The starting design is an 83-residue minibinder that sits against a DUF7253 domain-containing protein, pairing its strand with a target strand and resting its second helix on a nearby helical patch.

Target sequence: MGRFYGEVGYGDNVETAPGVWQDVITERKYYGDVLQITRRLENSDKVNSDIAINNRISIVADAFANQSFHKIKYVKWMGVNWTVTTVQVTPPRLIFDLGEVWNGVTPPTT

Starting binder sequence: GDDDDDEDYLSFTLNLKNPIADEKVMRRFKRQFRAMMRKGSLSKRDLKNILRNYVMAFMSSGDPESIRLARALYRELDAEIDQ

The predicted pose of the binder on its target:
């Protein structure tokens, strides 16, 4: 298990004009831990490719996270924004199941 | 029959990809949330924030049944927090 310190991307889908919706992303940094990789898949449709890495990340939640966890879109880990598919709420922590790479909007780099 | 698969009453899970509710999902959440209330380790403010945020996921889903169930859930549990 490693330490985690990274960004969590929160999204709002905001109507900026009638019928026009845009994602607005806010990032916040959190401390936590990288939890054990769980092998849990069987989905090769062709060759012997039967292992996927299912990473979980735990963070120490703050008030904003506890008020906004339904808005979470991604977590930055290993230089990549990973889509968060499932959030487990276990105060004082949130635990994220990671999915595919996030391909949506991200905030400008500093 | 065997209901030992819900051992962790002090946590719950929210599927962000497809937040669809049905009666079973709501019954399970109510049980888990009530266990959190009974333990007494969370303030009323924390409990209300968690409840509201869980409900908001379904309000954003666009599924009328999920929205209806989530509203009913909120009304029921929010009142219990104040008891």
């Amino acid at each position: 298990m490693g330490r985690f310190y990274g960004e969590v991307g929160y999204g709002d889908n905001v109507e900026t004009a009638p019928g026009v919706w845009q994602d607005v992303i806010t990032e916040r940094k959190y401390y936590g831990d990288v939890l054990q990789i769980t092998r849990r898949l069987e989905n090769s449709d062709k060759v012997n490719s039967d292992i996927a890495i299912n990473n979980r990340i735990s963070i120490v939640a703050d008030a904003f996270a506890n008020q906004s966890f339904h808005k979470i879109k991604y977590v930055k880990w290993m230089g990549v924004n990973w889509t968060v598919t499932t959030v487990q709420v276990t105060p004082p922590r949130l635990i994220f199941d990671l999915g595919e790479v996030w391909n949506g909007v991200t905030p400008p780099t500093t | 029959g065997d209901d030992d698969d819900d051992e962790d009453y002090l946590s719950f899970t929210l599927n962000l990809k497809n937040p669809i509710a049905d009666e079973k999902v709501m019954r399970r959440f109510k049980r888990q949330f009530r266990a959190m209330m009974r333990k007494g380790s969370l303030s009323k403010r924390d409990l209300k924030n968690i409840l509201r945020n869980y409900v908001m996921a379904f309000m954003s889903s666009g599924d009328p049944e999920s929205i209806r169930l989530a509203r009913a859930l909120y009304r029921e549990l929010d009142a219990e927090i104040d008891q």

All structures and outcomes here are computed predictions, and none has been tested by experiment.

The backbones of binder Phe12, Leu14 and Leu16 hydrogen-bond to those of target Val89, Val87 and Thr85, respectively, while their side chains cover a surface that includes target Phe69 and His70. From the second helix, binder Asn53 nestles against target Gln67 through His70. Each candidate below carries substitutions in the binder and is compared with the incumbent, the best design up to that point.

Is methionine in place of Thr13, with leucine in place of Asn15, an upgrade?

Prediction: No, a large downgrade. Both positions lie in the binder's strand, where Thr13 rests on target Thr86 and Asn15 grazes target Thr85 and Thr86. The candidate cannot be placed reliably on the target, so its contacts are unknown. These threonines may prefer polar neighbours, though neither substitution is tested alone.

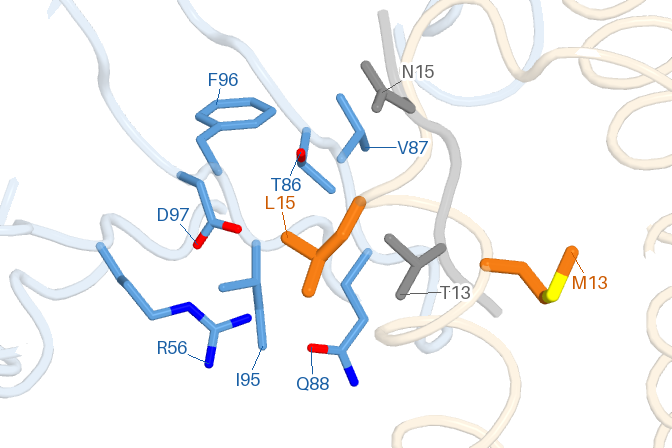
Methionine in place of Thr13 and leucine in place of Asn15, overlaid on the earlier pose near target Thr86, Val87 and Gln88, with old side chains gray, new ones orange and target residues blue. Here and below, any dashes link polar atoms that lie close in one sampled model; only those that persist from model to model count as bonds in the text.

If you tried methionine in place of both Phe12 and Asn53, what outcome for binding would you anticipate?

Prediction: A steep decline. In the incumbent, Phe12 lies against target Phe69 and Val89, and Asn53 hydrogen-bonds to the target backbone at Gln67, Phe69 and His70. No dependable binding arrangement emerges for the candidate. Methionine offers neither a ring nor an amide, and either loss could matter.

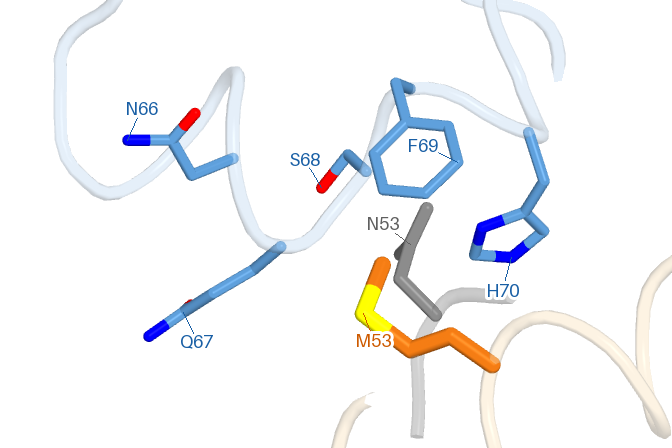
Methionine in place of Asn53, beside target Asn66 through His70.

Does the candidate with alanine in place of Ser11 and asparagine in place of Tyr54 hold on to the target more tightly?

Prediction: Seemingly not; its grip loosens greatly. Ser11, just before the binder's strand, hydrogen-bonds to target Gln88 and touches Thr90, while Tyr54 in the second helix only brushes target Phe69. The candidate's placement is uncertain. Losing the serine hydroxyl may hurt, or the tyrosine may help support the binder's own fold.

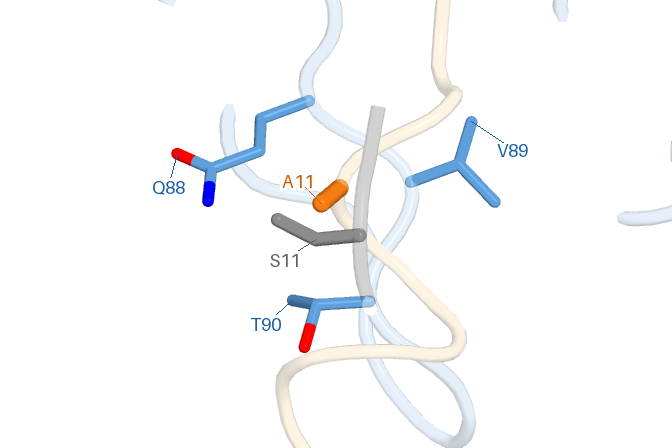
Alanine in place of Ser11, overlaid on the earlier pose beside target Gln88, Val89 and Thr90.

Is aspartate in place of Glu7 an upgrade?

Prediction: No, more of a sidegrade. This binder loop position makes no lasting target contact with either residue, and the shorter side chain keeps its negative charge. The starting design remains the incumbent.

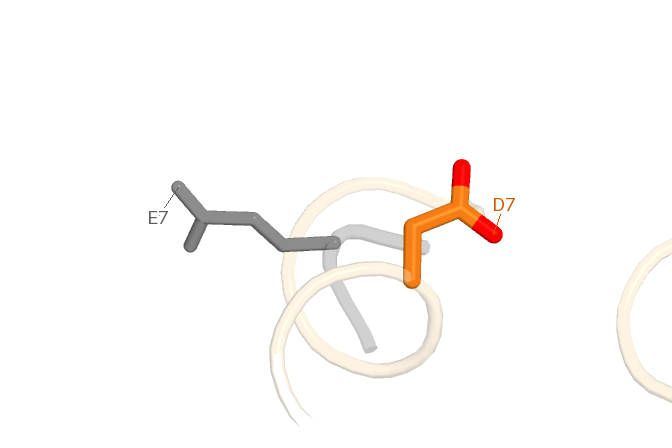
Aspartate in place of Glu7, with no target residue near enough to draw.

If you tried lysine in place of Phe12 and serine in place of Met36, what would you anticipate for binding?

Prediction: A sharp decline. The ring that meets target Phe69 and Val89 is gone, as is a first-helix methionine that skims target Val89 and Pro91. The candidate finds no convincing position. A charged lysine probably suits this hydrophobic patch poorly, although serine may share the blame.

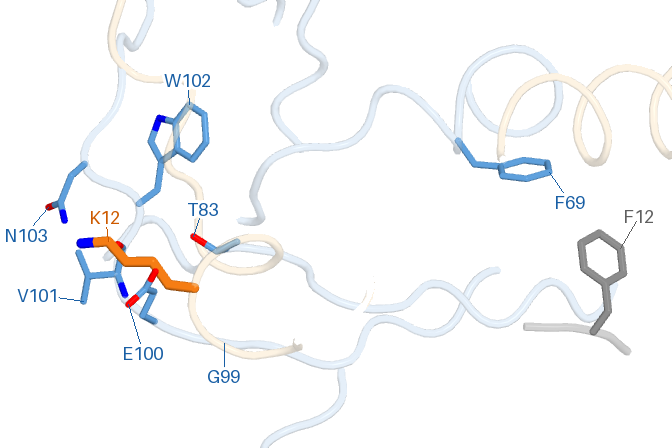
Lysine in place of Phe12, overlaid on the earlier pose, with target Phe69, Thr83 and Gly99 through Asn103.

Does the binder hold on more tightly with arginine in place of Lys17 and phenylalanine in place of Ala57?

Prediction: Seemingly yes. In the loop after the binder's strand, Arg17 keeps the lysine's contact with target Thr85 and adds a salt bridge to target Glu100. In the second helix, Phe57 settles against target His70, which alanine scarcely reaches, although binder Leu16 loses touch with target Ile72. The charge pair, the broader packing surface or both could explain the gain. This candidate becomes the incumbent.

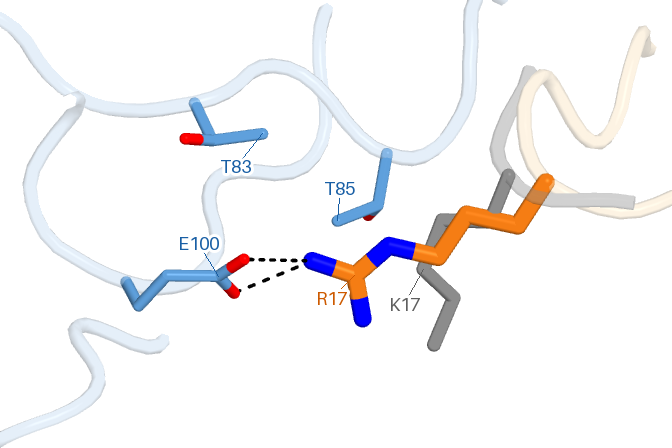
Arginine in place of Lys17, with target Thr83, Thr85 and Glu100.

Is aspartate in place of Glu7 an upgrade on this new incumbent?

Prediction: No, again a sidegrade. Neither acidic side chain engages the target steadily from this loop, so Glu7 stays.

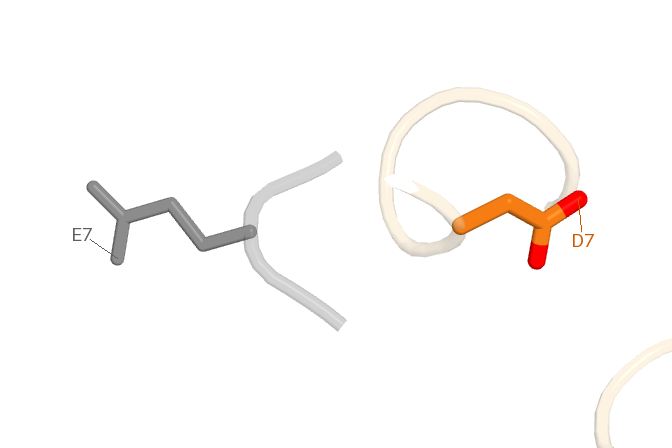
Aspartate in place of Glu7, with the old binder overlaid on the new pose and no target residue close enough to show.

If you tried methionine in place of Asn49, how would you expect binding to respond?

Prediction: A decline. Asn49, in the binder's second helix, sits against target Gln67. Methionine gives up that contact and only grazes target Asn66. A compact amide seems a better match for this polar edge than a long hydrophobic chain, and Asn49 is kept.

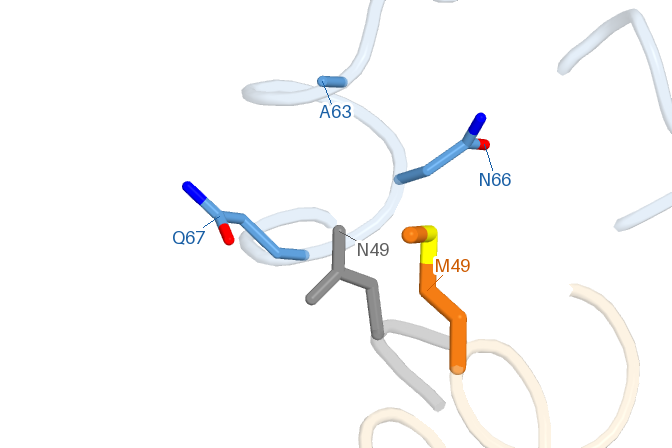
Methionine in place of Asn49, near target Ala63, Asn66 and Gln67.

Does the candidate with tryptophan in place of Phe12 and phenylalanine in place of Leu42 grip the target more tightly?

Prediction: Seemingly not; its hold is far weaker. In the incumbent, Phe12 fits against target Phe69 and Val89, and loop residue Leu42 leans on target Pro91. Both replacements are hydrophobic but bulkier, so crowding is plausible, but there is no trustworthy placement to confirm it.

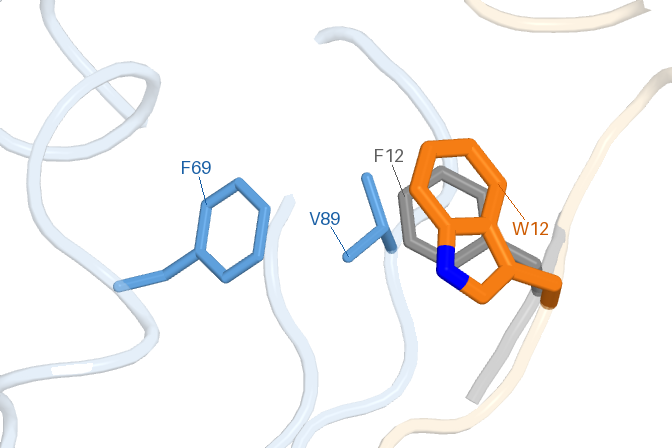
Tryptophan in place of Phe12, with target Phe69 and Val89.

Is aspartate in place of Asn53, with phenylalanine in place of Tyr54, an upgrade?

Prediction: No, a major downgrade. Binder Asn53 hydrogen-bonds to the target backbone around Phe69, a residue that binder Tyr54 lightly touches. How the candidate would sit is unclear. Aspartate cannot donate hydrogen bonds as the amide does, and its charge may be unwelcome near backbone carbonyls. The missing tyrosine hydroxyl could also contribute.

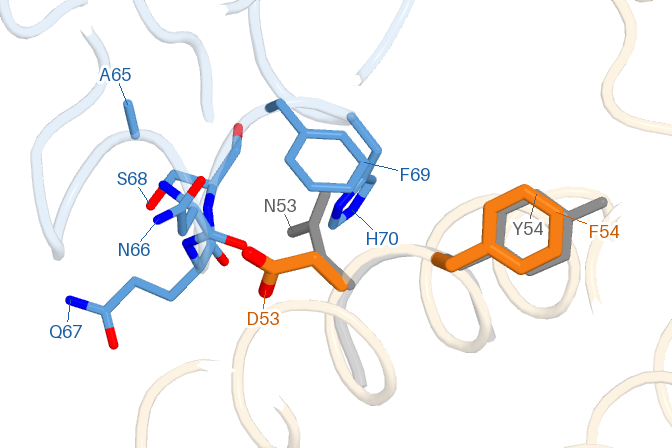
Aspartate in place of Asn53 and phenylalanine in place of Tyr54, overlaid on the earlier pose beside target Ala65 through His70.

If you tried glycine in place of Leu10 and lysine in place of Val25, what outcome would you anticipate?

Prediction: An improvement. Binder loop residue Leu10 only skims target Val89, Thr90 and Pro91, and glycine still skims Val89 and Pro91. Position 25, in the binder's first helix, has no stable target contact before or after. The contacts do not explain the gain. Both substitutions pass into the new incumbent.

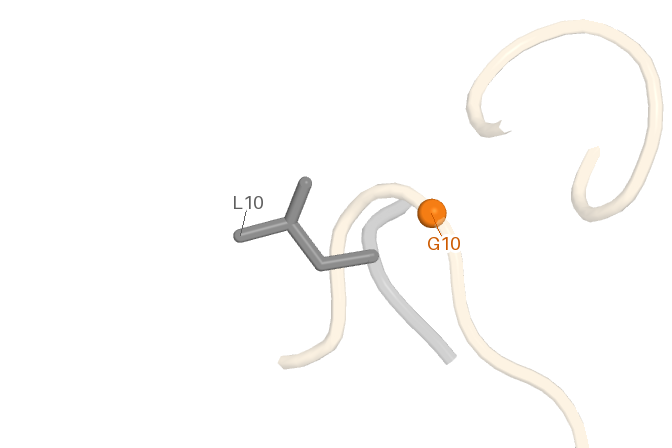
Glycine in place of Leu10, with no target residue near enough to appear.

Does the binder hold on more tightly with valine in place of Leu14 and tryptophan in place of Met36?

Prediction: Seemingly not; its grip loosens considerably. Val14 preserves the strand's backbone hydrogen bond to target Val87 but loses the leucine's packing against target Phe69 and His70. Trp36 touches target Pro91, as methionine does in the incumbent. Binder Phe12 also loses its packing with target Phe69, and binder Asn53 its hydrogen bond to that residue. New contacts with target Asn66, Gln88 and Thr90 do not compensate. Valine may be too short for the central patch, though the bulky tryptophan could also shift the fit.

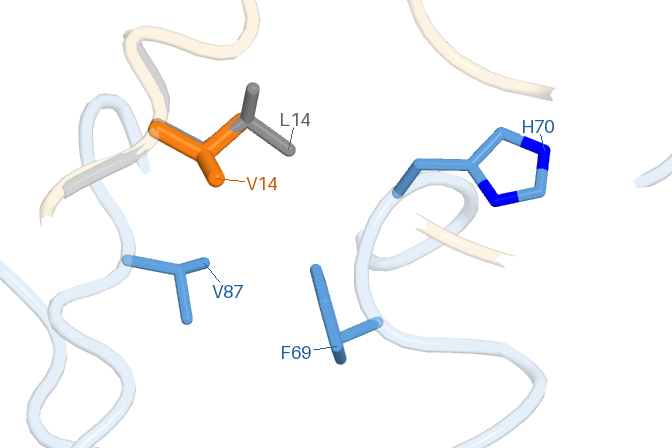
Valine in place of Leu14, with target Phe69, His70 and Val87.

Is tryptophan in place of Phe12, with methionine in place of Asn15, an upgrade?

Prediction: No, a severe downgrade. These strand substitutions alter the ring against target Phe69 and Val89 and a light contact with target Thr85 and Thr86, and no reliable complex results. A second poor result with Trp12 suggests that its ring is too large, but each comes with another substitution.

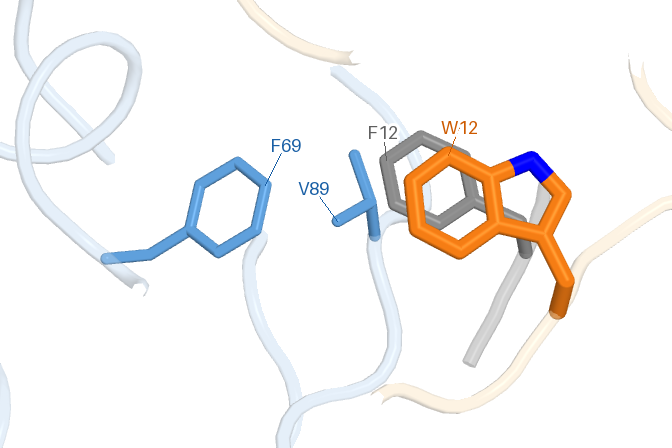
Tryptophan in place of Phe12, beside target Phe69 and Val89.

If you tried methionine in place of Asp8 and valine in place of Phe57, what would you expect for binding?

Prediction: A decline. Binder loop residue Asp8 brushes target Gln88, whereas Met8 has no steady partner. Val57 still meets target His70, but binder Leu14 loses contact with that histidine and binder Leu16 with target Val84. The larger ring may help seat the neighbouring residues, although its effect is not isolated. Asp8 and Phe57 stay.

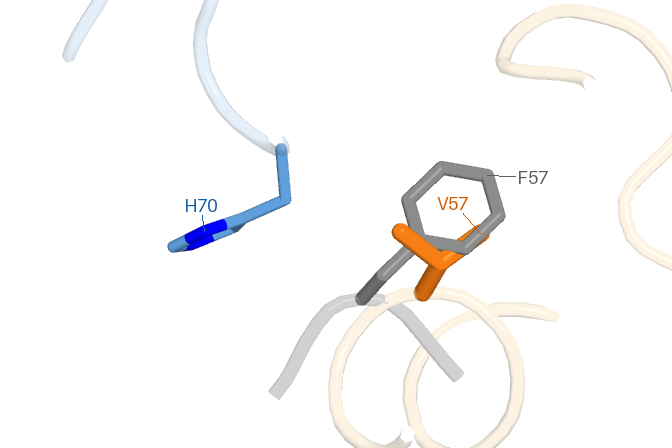
Valine in place of Phe57, next to target His70.

Does the candidate with valine in place of Phe12 and threonine in place of Leu16 hold the target more tightly?

Prediction: Seemingly not; its grip slackens markedly. Both positions keep their backbone pairing, but Val12 reaches only target Val89, leaving Phe69 behind. Thr16 hydrogen-bonds to the target backbone at Val84 and Thr85, yet of the leucine's packing against target His70, Val84, Thr85 and Val87, only Val87 remains. Elsewhere, binder Ser11 and Met56 gain contacts while Ile50 parts from target Asn66. Added hydrogen bonding apparently cannot make up for lost hydrophobic coverage.

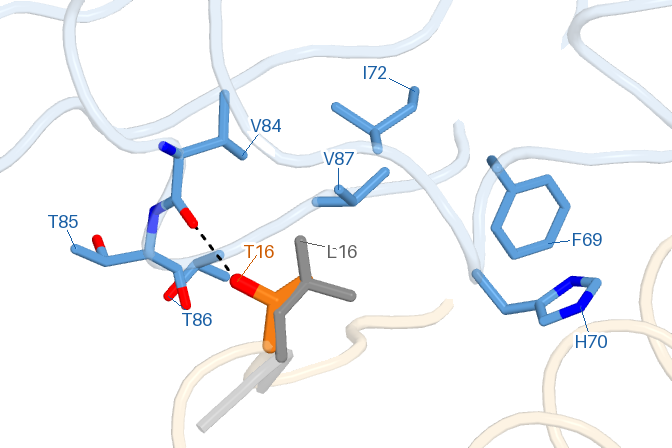
Threonine in place of Leu16, among target Phe69, His70, Ile72 and Val84 through Val87.

Is serine in place of Asn53 an upgrade?

Prediction: Yes, an upgrade. Serine gives up the hydrogen bond to target Gln67 and the contact with Ser68, but keeps hydrogen bonds to the target backbone at Phe69 and His70 and to the histidine side chain. Its own backbone now bonds to target His70 as well, and binder Met56 comes to rest on that residue. A smaller, neutral polar side chain probably lets the helix sit more snugly. This candidate becomes the incumbent.

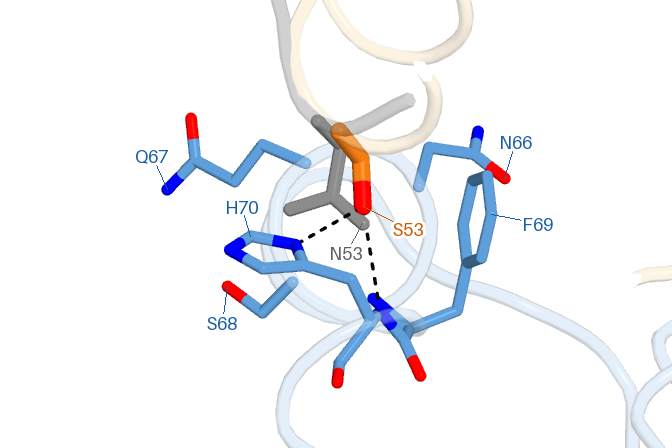
Serine in place of Asn53, beside target Asn66 through His70.

If you tried leucine in place of Asp2 and tryptophan in place of Ser53, what outcome for binding would you anticipate?

Prediction: A large decline. Binder position 2, in the opening loop, makes no lasting target contact either way. Trp53 still touches target Gln67, Phe69 and His70 and bonds to the Gln67 backbone, but the serine's hydrogen bonds to Phe69 and His70 vanish. Binder Ile50 and Met56 lose target Asn66 and His70, respectively, although binder Ser11 gains a hydrogen bond to target Gln88. The bulky tryptophan is the likelier cause, and the incumbent stands.

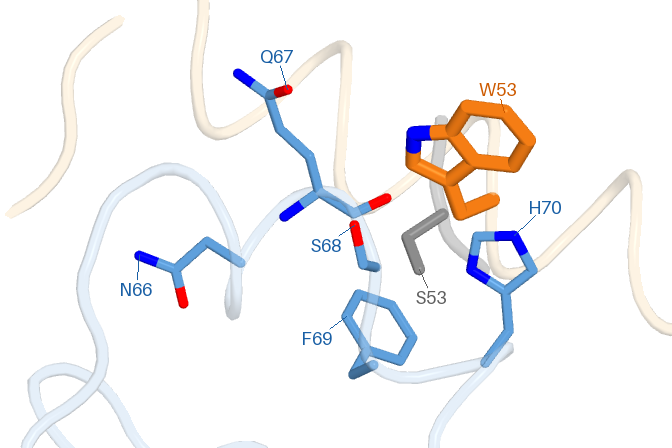
Tryptophan in place of Ser53, beside target Asn66 through His70.

The best design overall carries glycine in place of Leu10, arginine in place of Lys17, lysine in place of Val25, serine in place of Asn53 and phenylalanine in place of Ala57. It is predicted to be far better than the starting design, and its interface is modelled with confidence.

Final binder sequence: GDDDDDEDYGSFTLNLRNPIADEKKMRRFKRQFRAMMRKGSLSKRDLKNILRSYVMFFMSSGDPESIRLARALYRELDAEIDQ

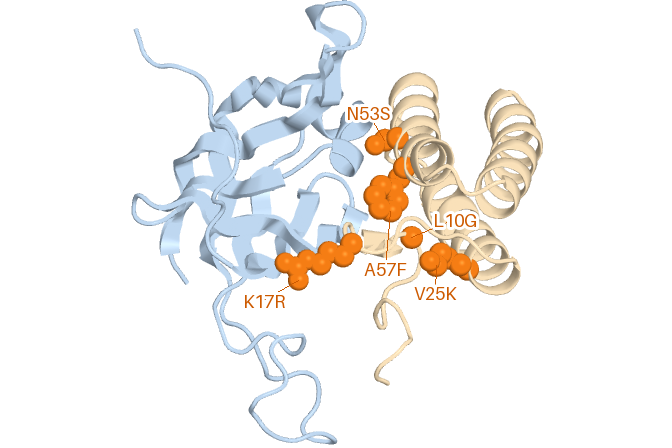
The whole final complex, with the target pale blue, the binder pale orange and side chains that differ from the start as orange spheres.

Against this target, the predictions favor a binder strand that pairs with target Thr85 through Val89 and presents Phe12, Leu14 and Leu16 to the surface around target Phe69 and His70. Backbone pairing alone appears insufficient. Every candidate that replaces one of those side chains fares far worse, though always with a second substitution present.

In the binder's second helix, they favor a small, neutral hydrogen-bonding residue at position 53, serine ahead of asparagine, and asparagine over methionine at position 49. Binder Arg17, reaching target Glu100, and binder Phe57, against target His70, are favored as a pair. So are binder Gly10 and Lys25, for no evident reason.

The predictions argue against charge or a change of size at binder position 12, shorter side chains at 14 and 16, and bulky or acidic ones at 53. They also suggest caution about making the binder's polar positions 11, 13 and 15 hydrophobic.